The target was Protein yippee-like, from Mesangiospermae.

Target sequence: MPSLASELRRPNPSLGRRKGRSRSPVARRDGWAAAMEGSVGLPRVYSCSNCGNHVCLHDDIISKSFHGTHGRAFLFSHGRNIVMGPKQDRLLMTGIHTVADAYCRDCGEVLGWRYERAYEETQRYKEGKFVFEKIKIVKENW

Starting minibinder: QEKDSKYKLEFIFSGEVINFYSKEKKDLLKIQEELKKIVKKYLEENGYDPNGASMGIQFKITPL

Co-folded model of the target and the binder:
């Protein structure tokens, strides 16, 4: 019966060298650190509540204190798998903004908006950022 | 709504629309500023960032 050891001692043209059986703890420290980084580095994803499409990351949240059409909304530095609607000017509490609705690419649900332009200097930090309404996104397996 | 009005202020708050009418735009601008004060207090009391009072809260003055 072929053993696991015999598989791991195969010649390693392009693969099996990292399969070596005798490694010192020091020599394997880099591999151990890489495995730990991979495990720790898994992103916390939010998905579209309607269809499960991945649209933004928890680590991209800039603020959890925004107010949208349906209550609490989060400001994100990035959005993914999103289709932007037409640009429209709105007079908001904080002055005139140009905004566009942000649609889920997969199902077309409106998830929030993107700030295209802010006309008050104190508001310009929002330009290019996405707001997703809390009820429109769900945590994906976390 | 009033026969003699020349301007309308639409106040939009979380899907609700409240209209105000006047012959003079300045009256509606005063109402708008008072509504902004009230909304700002609401946001602060409910733990919202005033900079994030966006698409759920809007004002629009239009001629009739």
């Amino acid at each position: 019966m072929p053993s696991l050891a015999s598989e791991l001692r195969r010649p390693n043209p392009s693969l099996g060298r990292r399969k070596g059986r005798s490694r010192s703890p020091v020599a394997r420290r880099d591999g151990w650190a890489a495995a730990m980084e991979g495990s720790v580095g898994l992103p916390r994803v939010y998905s579209c509540s309607n269809c499960g499409n991945h649209v933004c990351l928890h680590d991209d949240i800039i603020s959890k204190s925004f107010h949208g059409t349906h209550g609490r909304a989060f400001l994100f530095s990035h959005g993914r798998n999103i289709v932007m609607g037409p640009k429209q000017d709105r007079l908001l509490m904080t002055g005139i903004h140009t905004v566009a609705d942000a649609y889920c690419r997969d199902c077309g649900e409106v998830l929030g908006w993107r700030y295209e332009r802010a006309y008050e200097e104190t508001q310009r930090y929002k330009e290019g950022k996405f707001v997703f309404e809390k009820i429109k996104i769900v945590k994906e397996n976390w | 709504q009033e026969k003699d009005s020349k301007y309308k202020l639409e106040f939009i708050f979380s899907g609700e629309v409240i209209n105000f009418y006047s012959k003079e735009k300045k009256d509606l601008l005063k109402i708008q500023e008072e509504l902004k004060k009230i909304v700002k207090k609401y946001l602060e009391e409910n733990g919202y960032d005033p900079n994030g009072a966006s698409m759920g809260i809007q004002f629009k003055i239009t001629p009739l």

Every structure and outcome here came from prediction, and none was measured.

## Round 1

Against the starting design, Y48→N with A53→Y was predicted to leave a poorer binder. In the binder's loop, Y48 had rested against target F66, H67 and R72, and A53 against target M93. The variant could not be placed reliably, so we can only infer that losing the ring, crowding the alanine's spot, or both, did the damage.

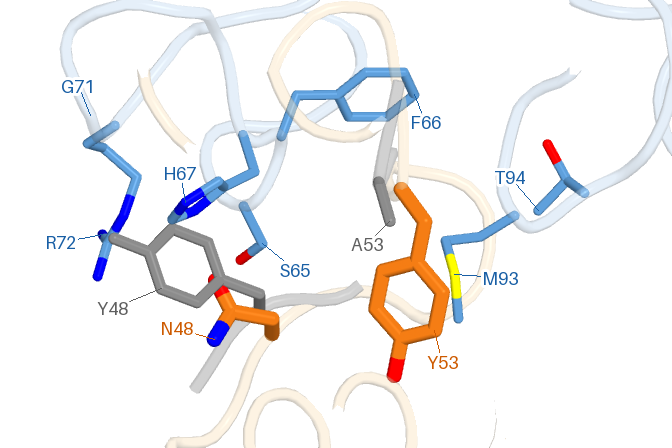
Y48→N and A53→Y near target F66, H67, R72 and M93, with old side chains gray, new ones orange and target residues blue. Throughout, dashed lines are the polar contacts of just the one model drawn; some don't hold up in repeat predictions, and the text doesn't count them.

## Round 2

The variant with E16→K and Q32→L looked, in the model, like a better binder than the incumbent. Binder position 16, on the second strand, had no lasting contact before or after, and position 32, on the first helix, only grazed target L91 either way. The contacts left the gain unexplained, but both mutations were carried forward.

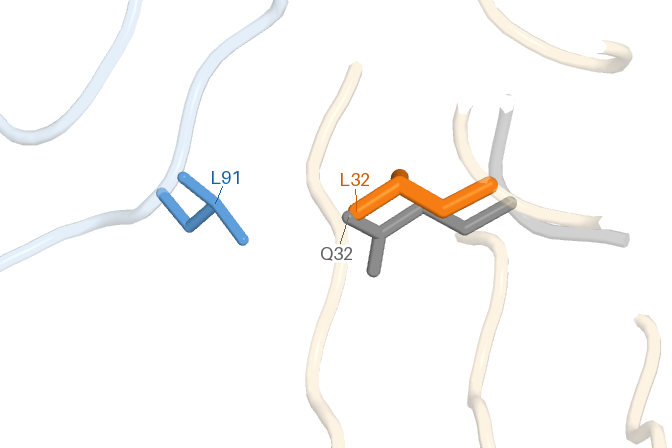
Q32→L beside target L91.

## Round 3

Computationally, L43→A with N46→H behaved as a compromised binder. Both sat on the binder's helix. Position 46 kept its backbone hydrogen bond to target R72, but alanine at 43 lost leucine's contact with target H67. Binder A53 and I57 also came off target M93, suggesting that the leucine supported the packing around it.

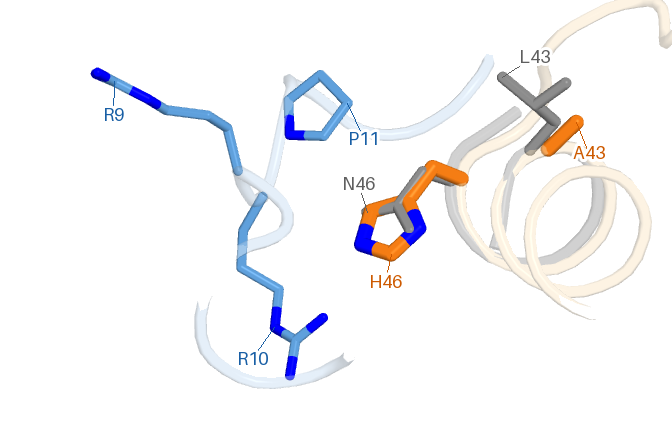
N46→H and L43→A with target R9, R10 and P11, the old binder overlaid on the new pose.

## Round 4

Checked in silico, V39→P with Y48→R looked like a major downgrade. Binder V39 had touched target M93, and Y48 the target's F66, H67 and R72. No dependable pose emerged. Proline may have disrupted the helix, and arginine may have been repelled by target R72.

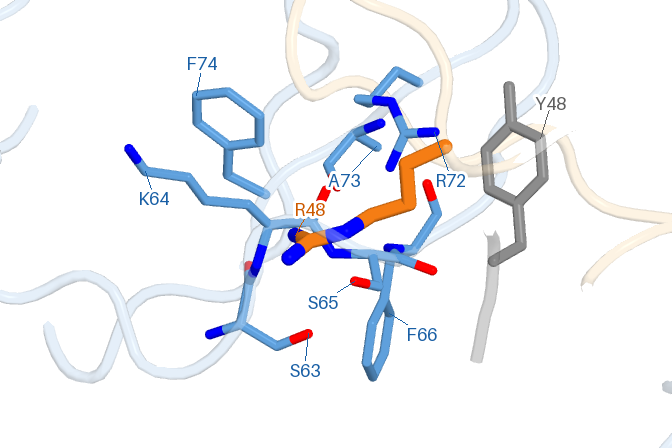
Y48→R near target F66 and R72, the variant overlaid on the earlier pose.

## Round 5

Next came I57→M with F59→Y, and modelled binding dropped. Both third-strand positions stopped packing against target M93, although binder M57 made a backbone hydrogen bond to it. Binder F11 reached that methionine as A53 left it, apparently too little compensation for the lost hydrophobic cover.

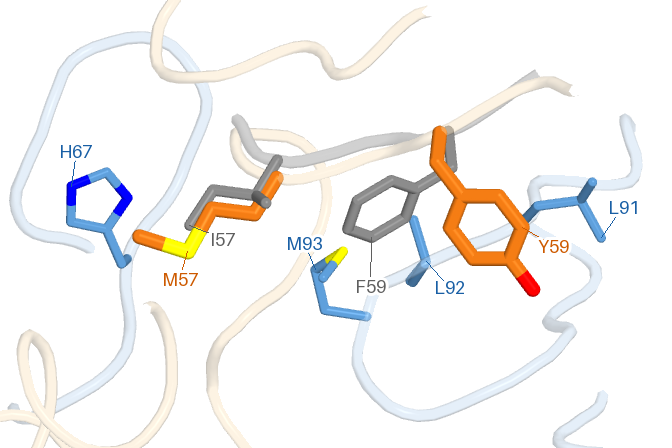
I57→M and F59→Y with target H67, L91, L92 and M93.

## Round 6

For K36→A with L43→V, predicted binding was much lower. Both helix side chains became shorter, and they lost their respective target partners, M93 and H67. The binder's loop also gave up backbone hydrogen bonds to target R72 and H67. The helix seemed to need reach, though we could not divide the blame.

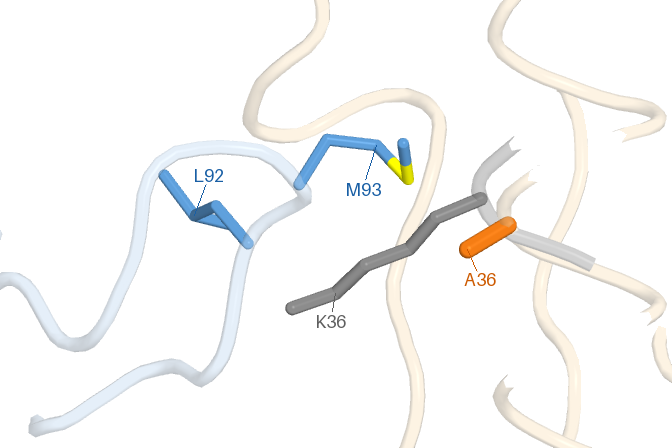
K36→A beside target L92 and M93.

## Round 7

Against the incumbent, L43→A with N51→R was predicted to leave a far poorer binder. Alanine again fell short of target H67. In the loop, arginine kept the backbone bond to target K126 but traded asparagine's hydrogen bond and packing with target Q123 for contact with T94. A compact amide probably suited this polar spot better.

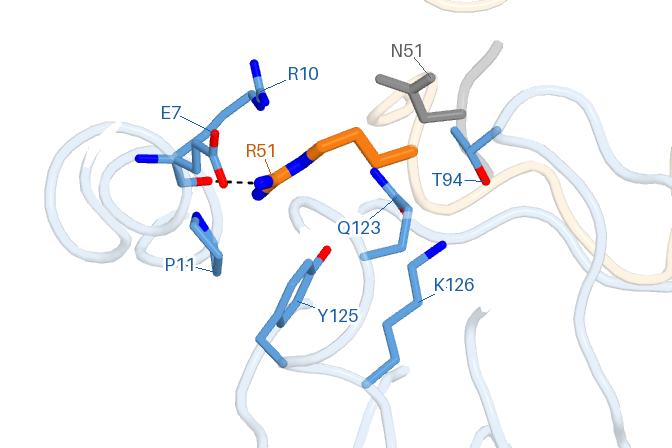
N51→R among target T94, Q123, Y125 and K126.

## Round 8

The variant with N51→T and F59→W looked like a much worse binder than the incumbent in prediction. Threonine hydrogen-bonded to target Y125 instead of Q123. Tryptophan still lay against target L91, L92 and M93, but the backbone bond to L91 disappeared. Perhaps the larger ring pushed the strands apart.

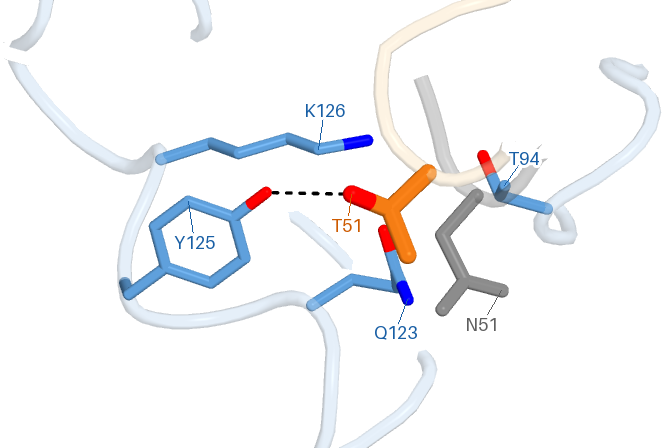
N51→T near target Q123, Y125 and K126, the old binder overlaid on the new pose.

## Round 9

In the model, Y48→I with I57→V behaved as a weakened binder. Isoleucine merely brushed target S65 and H67, while valine kept target M93 but lost H67. New contacts elsewhere did not make up the difference. Being hydrophobic was apparently not enough to replace tyrosine's broad, flat ring.

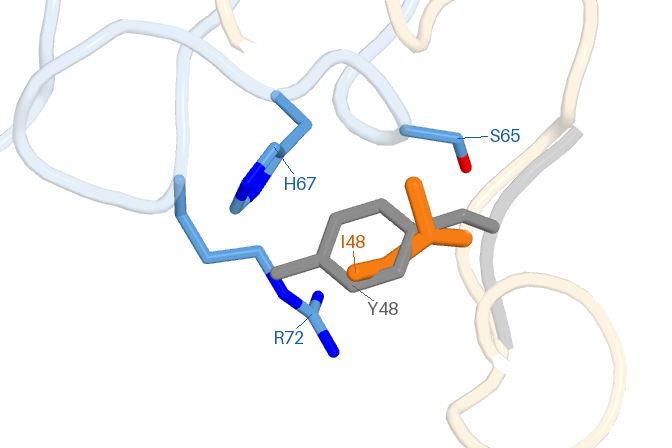
Y48→I near target S65, H67 and R72, the old binder overlaid on the new pose.

## Round 10

Checked in silico, N19→D with E24→S looked like a wash. Neither binder position, one on the second strand and one in a loop, engaged the target before or after. The round 2 design remained the incumbent.

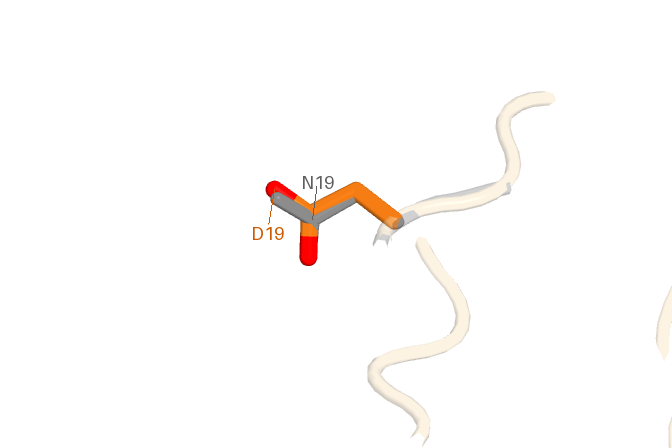
N19→D, the old binder overlaid on the new pose, with no target residue near enough to draw.

## Round 11

With S14→Q and Y42→W, modelled binding rose. The binder's loop serine and helix tyrosine had only skimmed target H67, and both replacements settled against it. Larger side chains plausibly closed a gap, though neither could be credited alone. This became the incumbent.

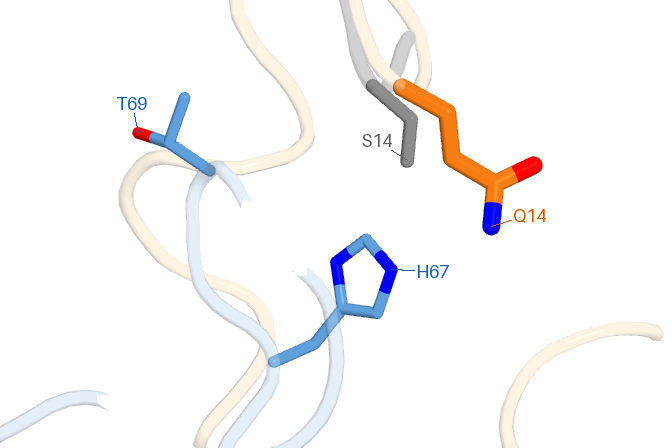
S14→Q beside target H67 and T69.

## Round 12

For W42→L with M55→P, predicted binding was higher. Binder position 42 moved from target H67 to L4 and L8, a natural hydrophobic match on the target's N-terminal helix. Proline kept methionine's contacts with target R90, V99 and W113 and added a backbone hydrogen bond to R90. It may also have stiffened the loop. Although hydrogen bonds to target R72 and Y115 were lost elsewhere, both mutations went forward.

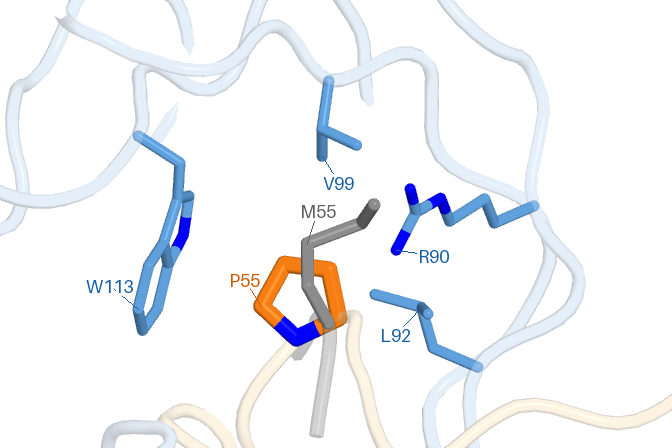
M55→P with target R90, V99 and W113, the old binder overlaid on the new pose.

## Round 13

Against the new incumbent, K36→L with Q58→R was predicted to leave a far poorer binder. Leucine still touched target M93. On the third strand, however, glutamine had leaned on target R90, and arginine now put positive charge beside it. The pose shifted, and backbone bonds to target R90 and L91 broke, consistent with repulsion.

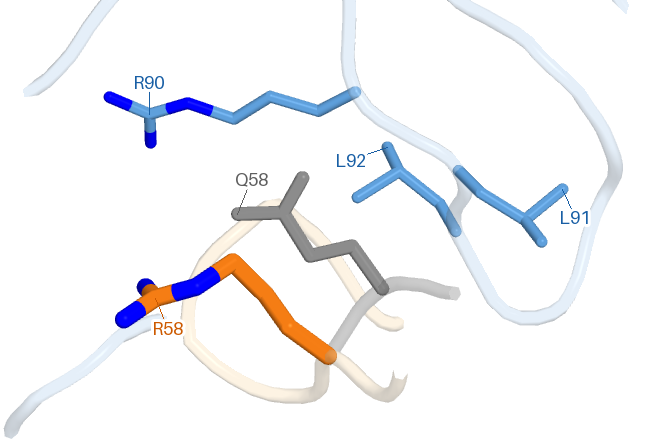
Q58→R beside target R90, L91 and L92.

## Round 14

The variant with L43→M and Y48→Q looked, computationally, like a worse binder than the incumbent. Binder L43 had by now bridged target L8, H67 and M93, whereas methionine hardly reached H67. Glutamine hydrogen-bonded to that histidine but gave up target F66 and R72. The new bond seemed a poor trade for the packing.

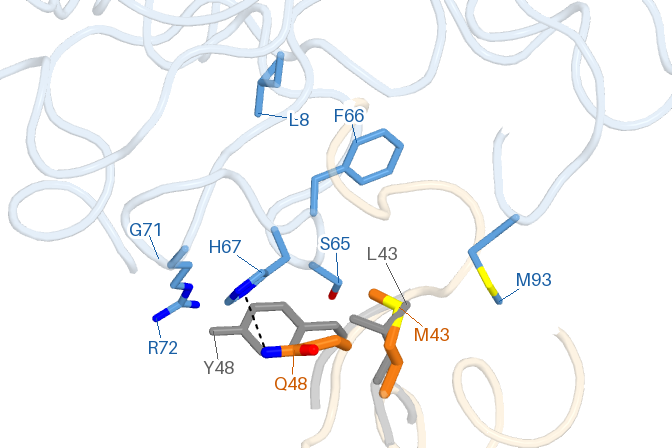
Y48→Q and L43→M with target L8, F66, H67, R72 and M93.

## Round 15

In prediction, L42→W with A53→S behaved as a compromised binder. Tryptophan returned to target H67, abandoning L4 and L8. Serine left target M93 for hydrogen bonds with T94, K126 and Y115, and the binder shifted. Again, added polar bonds apparently failed to repay lost hydrophobic contact.

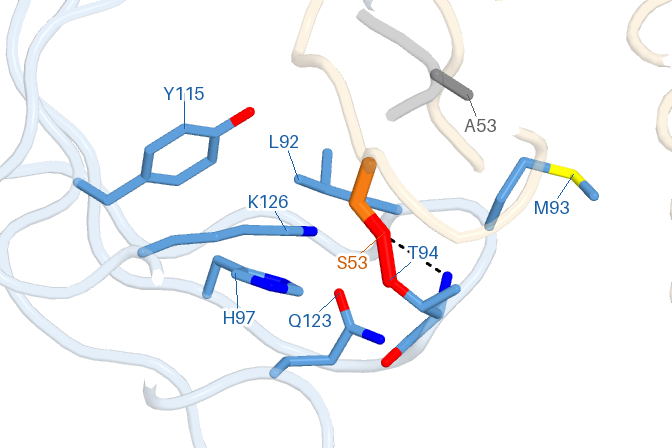
A53→S near target M93, T94, Y115 and K126, the old binder overlaid on the new pose.

## Round 16

Checked in silico, K36→M with L42→Y looked like a steep downgrade. Methionine preserved contact with target M93, but tyrosine, like tryptophan, sat on target H67 instead of L4 and L8. That pointed toward position 42, yet every replacement of binder K36 had accompanied a large drop, so the lysine may have mattered too.

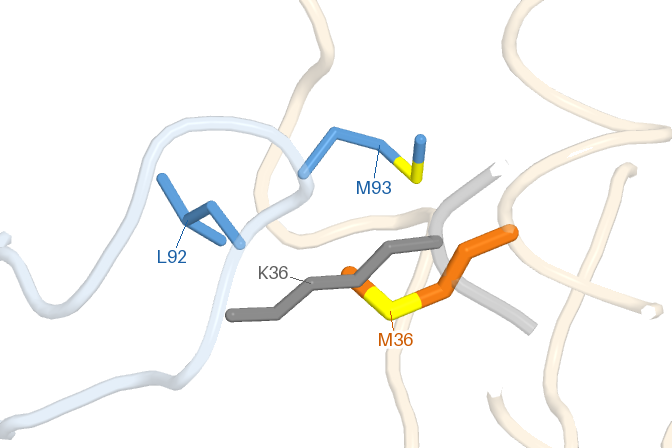
K36→M beside target L92 and M93.

## Round 17

With L43→W and Y48→T, modelled binding fell sharply. Both original binder residues had pressed against target H67 and nearby side chains. The variant had no trustworthy placement, but tryptophan was plausibly too bulky for the leucine's niche, and threonine too small to stand in for tyrosine.

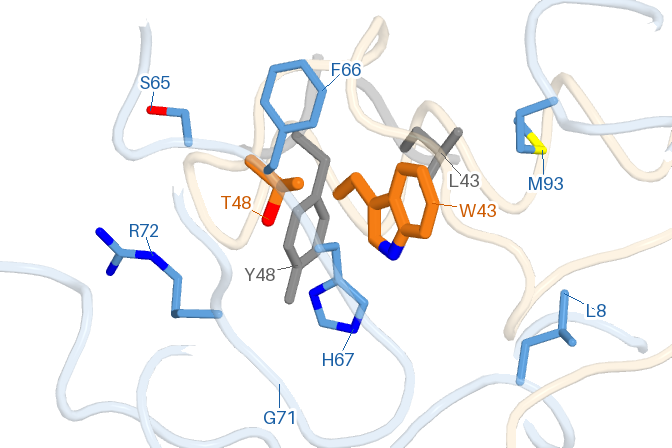
Y48→T and L43→W with target L8, F66, H67, R72 and M93.

## What the target wanted

The best design was the one from round 12, predicted to bind far better than the start. It carried S14→Q, E16→K, Q32→L, M55→P and, by way of tryptophan, Y42→L.

Final sequence: QEKDSKYKLEFIFQGKVINFYSKEKKDLLKILEELKKIVKKLLEENGYDPNGASPGIQFKITPL

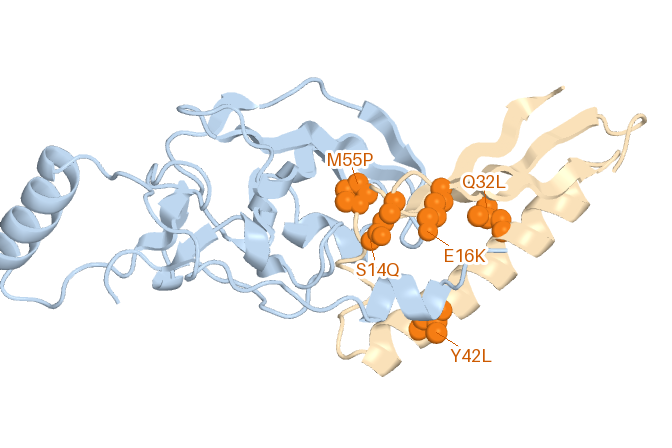
The final complex, with the target pale blue, the binder pale orange and side chains that differ from the start as orange spheres.

In this confidently modelled interface, binder K16 formed a salt bridge with target E7, and binder Q14 hydrogen-bonded to target R10. Neither interaction had been evident when those mutations arrived. Remember, too, that mutations came in pairs, so each positional preference remained an inference.

On the binder's helix, the predictions favored leucines at 42 and 43, together covering target L4, L8, H67 and M93, with K36 and V39 also against M93. In the loop, they favored aromatic Y48 against target F66, H67 and R72, the N51 amide toward target Q123, small nonpolar A53 at target M93, and P55 against target R90, V99 and W113. On the third strand, they favored I57, neutral Q58 beside target R90, and F59 with its backbone bonded to target L91.

They disfavored shortening or enlarging binder L43, removing the ring at 48, putting proline in the helix, placing positive charge beside the target's R72 or R90, and trading hydrophobic packing for extra hydrogen bonds.